# A nanobody against an ArnR1-like winged helix-turn-helix protein

The nanobody covers a largely helical surface of its target, an ArnR1-like winged helix-turn-helix domain-containing protein from Bacillales. Here the target's N-terminus meets a patch of leucines and tyrosines, bordered by glutamates.

Target sequence: MRFIYSILREINEKSLPTAKDYGYKQREFENLIFTLEKEGYVERVLRIDTFFSLKPARLTQKGHELLESLRYFDESYPGKKGLINWLKVEKEESSYAEDIEDY

Starting nanobody: QVQLQESGGGLVQAGGSLRLSCAASGTTFSIVIMGWYRQAPGKERELVAGIMKNGRMYYADSVKSRFTISRDNAKNTVYLQMNSLKPEDTAVYYCAAIEYNGVVRLYWGQGTQVTVSS

Here is the predicted structure of the unmutated complex.
């Protein structure tokens, strides 16, 4: 969920987020963005052959609604430089889903 | 698909209480967040309270000590207990659910009117 909040926020701010900001491979990053576009949250993603750009991209109305629904991530949001570590917190929580007690 | 049905809205005097309910039906096992939003006339919709599947809760500062969100997992239902209601709480209250199974989907209820008279 943290990636989805961050990418919607950064696209809305027109900050031009990159795969490197999240520690993702480029193909993985592009596939995540294409999924958001297919589901109708993002539009105008530029893709021609191997060229990919978020420069013309914007949130749809549905995308703005999703961003607002994820607002509780605002307080922990670190900015672009901290995203790799911020995403790790969510992955670690998922890895311990079956054991929520103190370990 | 997920369907959301709200209930419990109405007219109440200031200082009173209401309890909203939102029942989720359909393919509910992938719901990761349920919450309540409100929209007053001429204002933007705002997040009021939310509850994650792991039990983590969120409250807007304006309602934090007066409203309580809870969930009955057996019934796929969330509740919003609204106490010490004020005229500024008057709004249409919407239930929302976020489903995630590799793809994120946002579902909205139809909304229920809450009116707080002075």
């Amino acid at each position: 969920m943290r990636f989805i909040y961050s990418i919607l926020r950064e696209i809305n701010e027109k900050s031009l987020p990159t795969a490197k900001d999240y520690g993702y491979k480029q193909r993985e990053f592009e596939n995540l963005i294409f999924t958001l576009e297919k589901e109708g949250y993002v539009e105008r993603v530029l893709r021609i052959d191997t060229f990919f750009s978020l420069k013309p991209a914007r949130l749809t109305q549905k995308g703005h609604e999703l961003l607002e629904s994820l607002r509780y991530f605002d307080e922990s949001y670190p900015g672009k430089k901290g995203l790799i570590n911020w995403l790790k917190v969510e992955k670690e929580e998922s890895s311990y889903a079956e054991d929520i007690e103190d370990y | 698909q997920v369907q959301l049905q709200e209930s419990g809205g109405g007219l109440v005097q200031a200082g009173g209480s209401l309890r909203l309910s939102c029942a989720a039906s359909g393919t509910t096992f992938s719901i990761v967040i349920m919450g309540w939003y409100r929209q007053a006339p001429g204002k933007e919709r705002e997040l009021v309270a939310g509850i994650m599947k792991n039990g983590r809760m969120y409250y807007a500062d304006s309602v934090k000590s007066r409203f309580t969100i809870s969930r009955d997992n057996a019934k796929n239902t969330v509740y919003l207990q609204m106490n010490s209601l004020k005229p500024e709480d008057t709004a249409v209250y919407y239930c929302a659910a976020i489903e995630y199974n590799g793809v994120v989907r946002l579902y909205w209820g139809q909304g229920t009117q809450v009116t707080v008279s002075s």

Residues are numbered sequentially along each chain, not by an antibody scheme. All structures and effects on binding described here are computed rather than measured.

In the starting model, the nanobody's CDR3 lays Ile98, Tyr100, Val104 and Leu106 across target Met1, Ile4, Tyr41, Leu66 and Leu70, while its Arg105 pairs with target Glu39. Ile33 from CDR1 and Met52 and Tyr58 from CDR2 gather around target Tyr72. Framework residues Tyr37 and Trp108 hydrogen-bond to the target's Ser69 backbone and Glu65, respectively. Each candidate is compared with the parent sequence, the best design up to that point, and all substitutions are in the nanobody.

## 1. Arg56Lys and Ile98Val

Arg56Lys with Ile98Val leaves predicted affinity about the same, and the parent sequence is retained. In CDR2, Arg56 forms a salt bridge with target Glu93 but sits near the like-charged target Arg2; lysine gives up both and only grazes target Glu75. In CDR3, the shorter Val98 keeps target Leu70 and loses Ser69. The framework trades its Trp108 hydrogen bond for one from Tyr37 to the target's Glu68 backbone, so gains and losses may cancel.

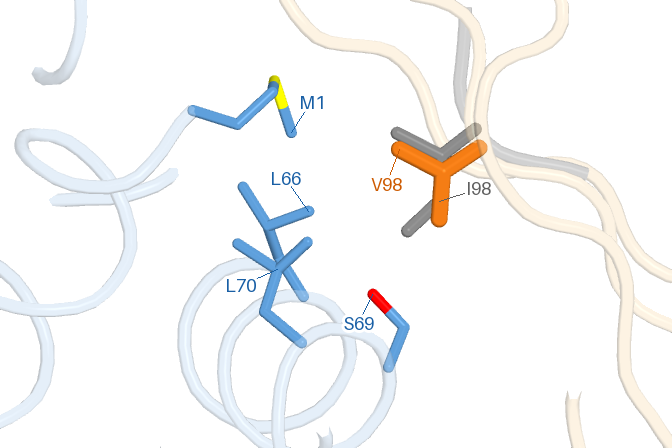
Ile98Val, with the old side chain in gray, the new one in orange, and target Met1, Leu66, Ser69 and Leu70 in blue. These views use one predicted model apiece and draw its polar contacts as dashes; the text follows the consensus of the predictions, so the two can differ.

## 2. Leu106Glu

Predicted binding is much weaker with Leu106Glu. The CDR3 leucine rests against target Glu65, Leu66 and Ser69, and its backbone hydrogen-bonds to target Tyr41. The candidate cannot be placed reliably, but putting a carboxylate on this partly nonpolar surface, beside another glutamate, is a likely cause.

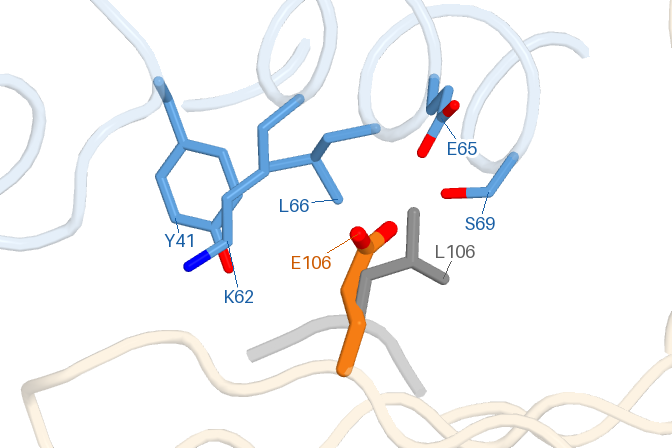
Leu106Glu beside target Tyr41, Lys62, Glu65, Leu66 and Ser69.

## 3. Tyr58Ile and Tyr100Leu

Together, Tyr58Ile and Tyr100Leu are expected to reduce affinity. In the parent sequence, Tyr58 meets target Tyr72, and Tyr100 covers target Met1 and Ile4. Smaller aliphatic groups may fail to replace the broad faces of the rings, although the new arrangement is uncertain and either substitution could be responsible.

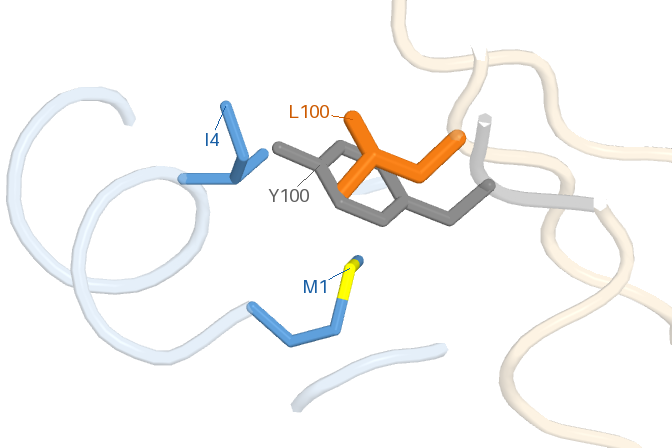
Tyr100Leu with target Met1 and Ile4.

## 4. Ile33Val, Arg56Lys and Leu106His

The combination of Ile33Val, Arg56Lys and Leu106His is strongly disfavored by the calculation. It shortens a side chain touching target Tyr72, replaces the partner of target Glu93, and puts a polar ring where leucine lies against target Leu66. No dependable complex emerges. Candidate 2 makes position 106 a suspect, but the histidine is not tested alone.

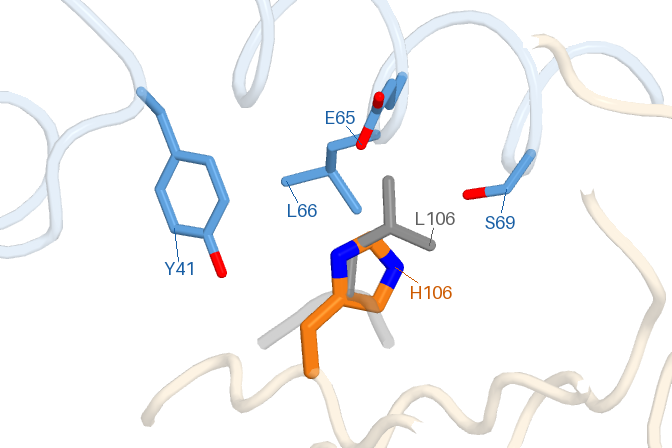
Leu106His near target Tyr41, Glu65, Leu66 and Ser69.

## 5. Tyr58Phe, Val103Thr and Leu106Ile

With Tyr58Phe, Val103Thr and Leu106Ile, predicted affinity is far lower. The changes are chemically modest: a hydroxyl leaves the ring beside target Tyr72, another appears where CDR3 touches target Glu39, and the branch point moves in the side chain facing target Leu66. Shape may matter as well as hydrophobicity at position 106, but the binding mode is unresolved and the effects cannot be separated.

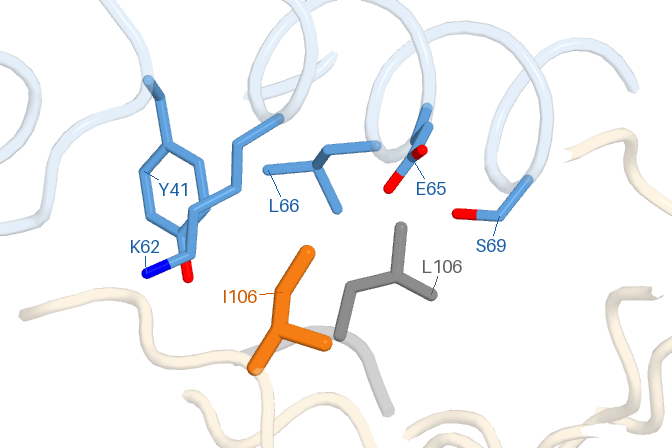
Leu106Ile with target Tyr41, Lys62, Glu65, Leu66 and Ser69.

## 6. Arg105Asn

Arg105Asn alone is expected to reduce affinity sharply. The CDR3 arginine forms a salt bridge with target Glu39, and asparagine has neither its charge nor its reach. Loss of that pairing is the natural inference, though the model offers no firm placement for the candidate.

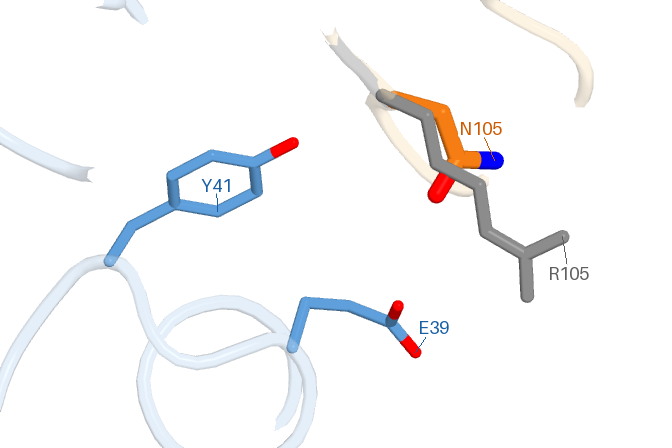
Arg105Asn beside target Glu39 and Tyr41.

## 7. Tyr58Lys and Tyr100Phe

Tyr58Lys paired with Tyr100Phe gives weaker predicted binding. Phenylalanine preserves the ring that meets target Met1 and Ile4, whereas lysine replaces an aromatic neighbor of target Tyr72 with a flexible, charged chain. The lysine is the more drastic change, but with both present and the geometry uncertain, its share of the loss is unknown.

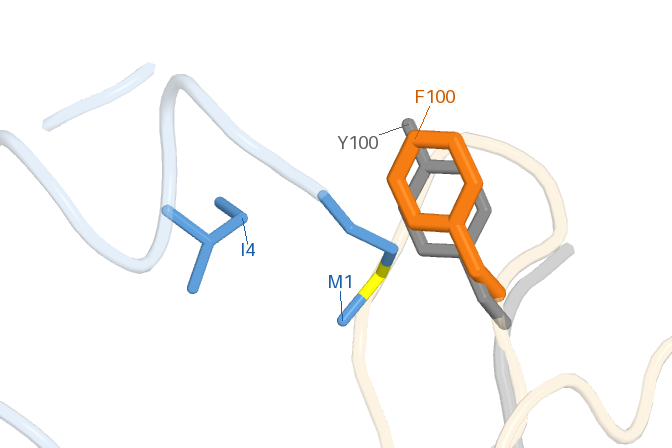
Tyr100Phe next to target Met1 and Ile4.

## 8. Val32Ile, Tyr100Phe and Arg105Trp

Predicted affinity is much lower for Val32Ile, Tyr100Phe and Arg105Trp together. Val32 in CDR1 only brushes target Met1, and position 100 stays aromatic, but tryptophan cannot reproduce the salt bridge to target Glu39. That would agree with candidate 6, although there is no trustworthy structure and the other substitutions may contribute.

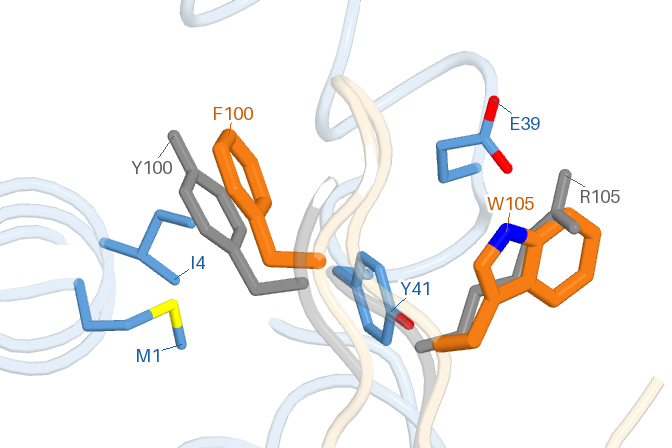
Tyr100Phe and Arg105Trp with target Met1, Ile4, Glu39 and Tyr41.

## 9. Tyr100Trp, Val104Asn and Leu106Ile

The calculation heavily disfavors the CDR3 combination Tyr100Trp, Val104Asn and Leu106Ile. Val104 sits among target Ile4, Tyr41 and Leu66, where an amide would probably be costly to bury. The larger ring near target Met1 and the reshaped side chain at nanobody position 106 could also interfere; how this candidate would sit remains unclear.

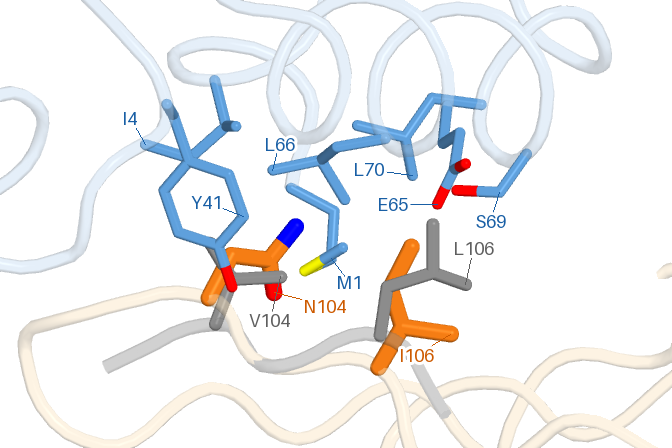
Val104Asn and Leu106Ile among target Ile4, Tyr41, Glu65, Leu66 and Ser69.

## 10. Ile33Val, Met52Pro and Arg56Lys

Predicted binding is stronger with Ile33Val, Met52Pro and Arg56Lys, and this candidate becomes the parent sequence. Val33 and Pro52 both stay against target Tyr72, while Lys56 forms a salt bridge with target Glu75, without the old proximity to target Arg2.

The nanobody also shifts. Framework Tyr37 now hydrogen-bonds to target Ser69 and the Glu65 backbone, and framework Arg45 pairs with target Glu65. In exchange, the nanobody loses its Trp108 hydrogen bond and the packing of Tyr37 and Leu106 against target Ser69. Smaller side chains around target Tyr72 may permit this seating, but no single substitution can take the credit.

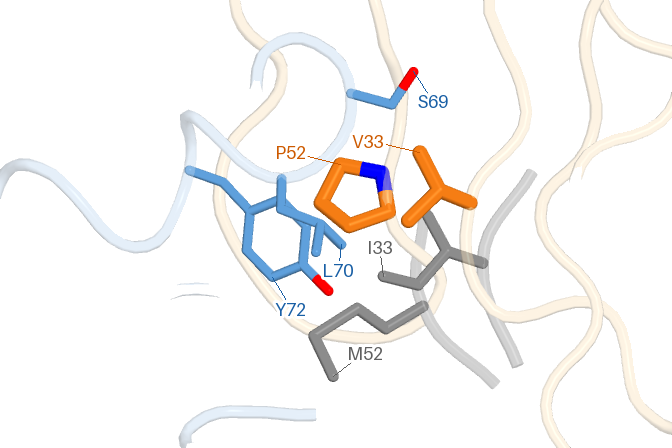
Ile33Val and Met52Pro with target Ser69, Leu70 and Tyr72.

## 11. Val32Asn

Val32Asn lowers predicted affinity relative to the new parent sequence. Both side chains touch target Met1, but a polar amide is presumably a poorer partner for methionine. Elsewhere, nanobody Tyr37 trades its hydrogen bond to target Ser69 for packing, Tyr58 loses its bond to that serine's backbone, and framework Leu47 leaves target Arg71.

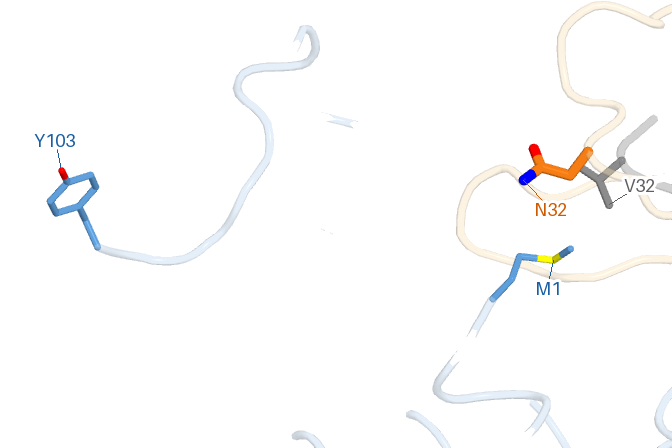
Val32Asn with target Met1 and Tyr103.

## 12. Val104Lys

Val104Lys makes predicted binding far weaker. The valine occupies the hydrophobic site formed by target Ile4, Tyr41 and Leu66, with its backbone bonded to that tyrosine. The lysine variant has no well-defined binding mode, plausibly because a long, charged side chain is hard to accommodate there.

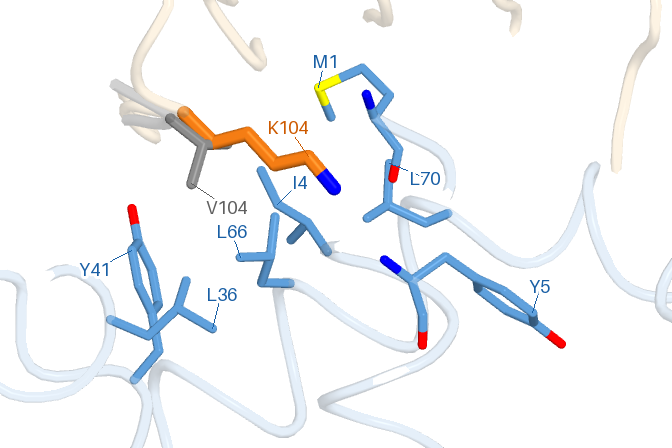
Val104Lys, superimposed on the parent's pose, among target Ile4, Leu36, Tyr41, Leu66 and Leu70.

## 13. Tyr100Asp and Val104Pro

Tyr100Asp with Val104Pro is expected to enhance affinity, and both pass into the parent sequence. Pro104 keeps the contacts with target Ile4 and Leu66 and the backbone hydrogen bond to target Tyr41, while exchanging packing against that tyrosine for target Met1. Asp100 still touches target Met1 but loses Ile4, and framework Leu47 gains target Glu68. Proline may stiffen CDR3 while keeping the site nonpolar, though this pair alone cannot show which substitution helps.

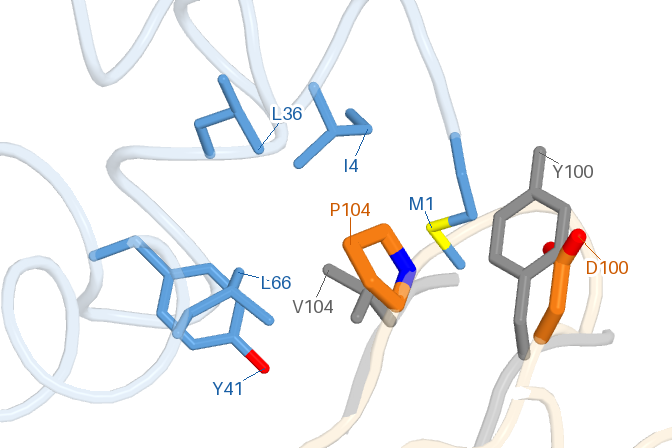
Val104Pro and Tyr100Asp with target Met1, Ile4, Leu36, Tyr41 and Leu66.

## 14. Tyr59Ile, Arg105Asp and Leu106Tyr

Combining Tyr59Ile, Arg105Asp and Leu106Tyr gives much lower predicted affinity. Aspartate puts a like charge where arginine pairs with target Glu39, and tyrosine adds bulk beside target Glu65. Tyr59 in CDR2 bonds to target Arg71 through its backbone, so its side chain may matter less. These are inferences from the parent, since the candidate's own placement is unreliable.

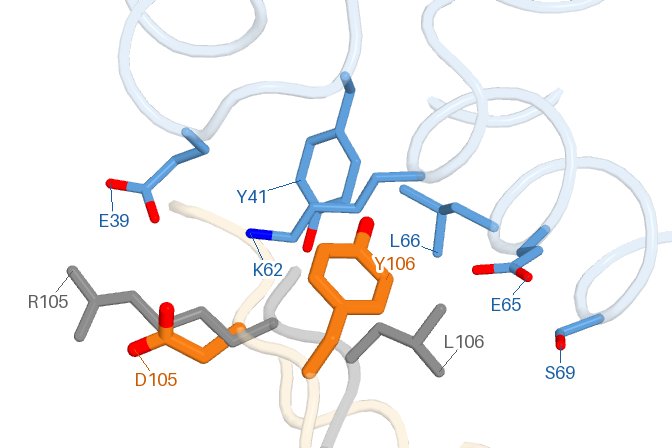
Leu106Tyr and Arg105Asp, overlaid on the parent's pose, near target Glu39, Tyr41, Glu65 and Leu66.

## 15. Asp100Tyr

The reversion Asp100Tyr is favored by the calculation and enters the parent sequence. Either residue touches target Met1, but an aromatic ring probably suits methionine better than a carboxylate does. Nanobody Pro104 also trades its contact with target Met1 for packing against Tyr41. This suggests that the gain in candidate 13 comes from the proline, despite the aspartate.

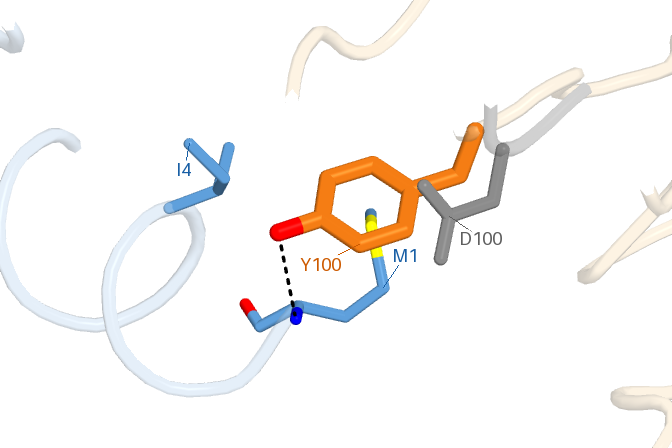
Asp100Tyr beside target Met1 and Ile4.

## 16. Tyr58Arg

With Tyr58Arg, predicted binding is much weaker. The tyrosine lies against target Ser69, Arg71 and Tyr72 and hydrogen-bonds to the serine's backbone. Arginine keeps the Arg71 and Tyr72 contacts but leaves the serine, forming a salt bridge with target Glu68 and a hydrogen bond to its backbone. Nanobody Leu47 and Pro104 also lose their packing against target Arg71 and Tyr41, respectively. The new charge pair apparently cannot repay the lost fit.

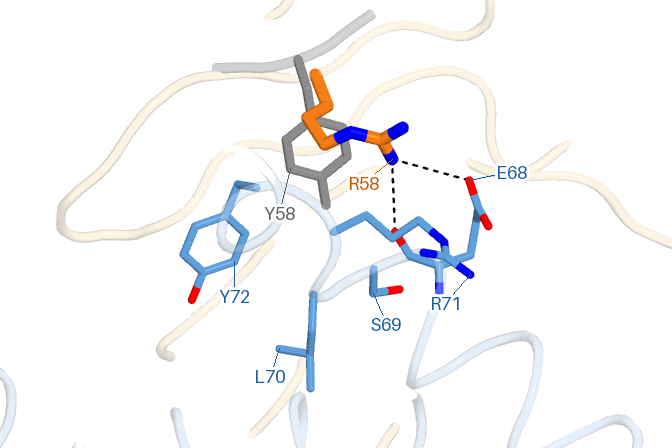
Tyr58Arg with target Glu68, Ser69, Leu70, Arg71 and Tyr72.

## 17. Lys53Ser and Asn54Phe

Lys53Ser and Asn54Phe are expected to reduce affinity greatly. Local contacts do not explain this: of these CDR2 residues, only Asn54 skims target Tyr72, and neither replacement makes a lasting contact. The effect may be indirect, since nanobody Tyr58 loses its hydrogen bond and packing at target Ser69, and framework Leu47 loses target Arg71.

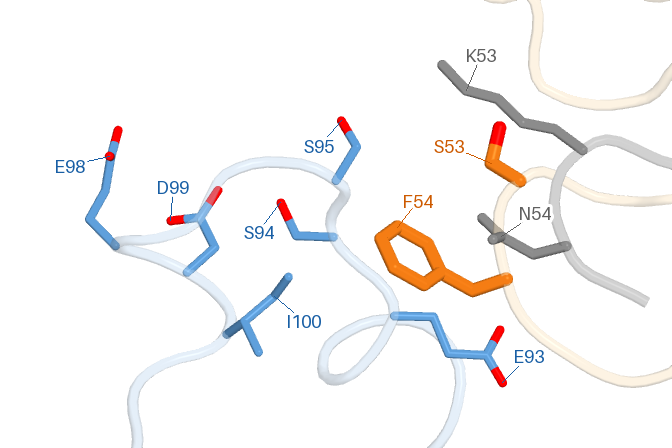
Asn54Phe and Lys53Ser with target Glu93, Ser94, Ser95, Glu98, Asp99 and Ile100.

## 18. Lys53Thr, Asn54Gly and Gly55Arg

Predicted affinity is lower with Lys53Thr, Asn54Gly and Gly55Arg. Thr53 and Gly54 make no persistent contact, while Arg55 reaches target Tyr72 but approaches the positive charge of target Arg2. Nanobody Val32 also loses target Met1. Charge repulsion or an altered CDR2 turn could account for the result.

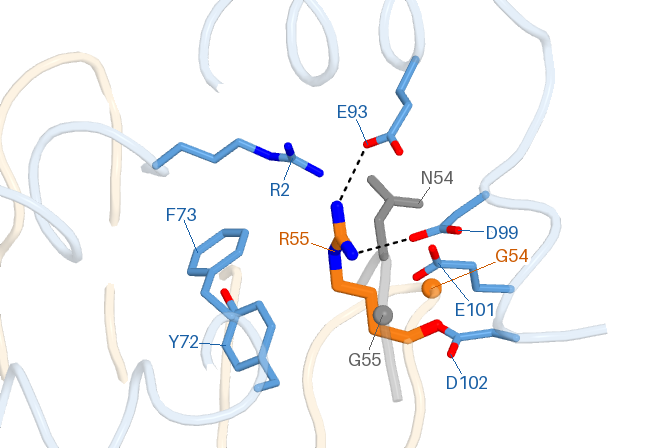
Gly55Arg and Asn54Gly with target Arg2, Tyr72, Phe73 and Glu93.

## The final design and what the target wants

Candidate 15 is the best design, with much stronger predicted binding than the starting nanobody and a confidently modelled interface. It carries Ile33Val, Met52Pro, Arg56Lys and Val104Pro.

Final sequence: QVQLQESGGGLVQAGGSLRLSCAASGTTFSIVVMGWYRQAPGKERELVAGIPKNGKMYYADSVKSRFTISRDNAKNTVYLQMNSLKPEDTAVYYCAAIEYNGVPRLYWGQGTQVTVSS

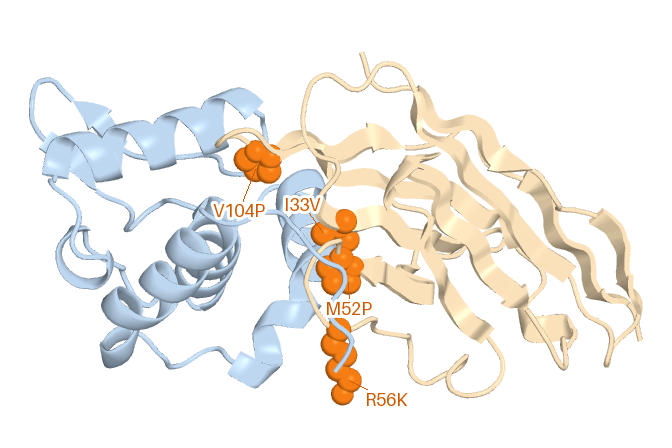
The final complex, with the target in pale blue, the nanobody in pale orange, and side chains that differ from the start as orange spheres.

The predictions favor a CDR3 that fits a compact, nonpolar residue at position 104, preferably proline, among target Ile4, Leu36, Tyr41 and Leu66, with the backbone at 104 and 106 bonded to that tyrosine. They also favor Arg105 opposite target Glu39 and Leu106 beside target Glu65; every candidate replacing either has much lower predicted affinity. Around target Met1, the nanobody's Val32 and Tyr100 are preferred to asparagine and aspartate, respectively, while its Ile98 covers target Leu66, Ser69 and Leu70.

At target Tyr72, the favored arrangement is compact Val33 and Pro52 alongside Tyr58, which offers both an aromatic face and a hydrogen bond to the target's Ser69 backbone. Lys56 accompanies them, though its salt bridge is not among the final model's main contacts. Framework Tyr37, Arg45, Leu47 and Trp108 extend the interface along target Glu65, Ser69 and Arg71.

The calculations argue against polar or charged side chains in the hydrophobic patch, against trading the nanobody's Tyr58 for a salt bridge, and tentatively against positive charge near target Arg2. They also favor leaving CDR2 positions 53 to 55 as they are, even though these residues make little direct contact.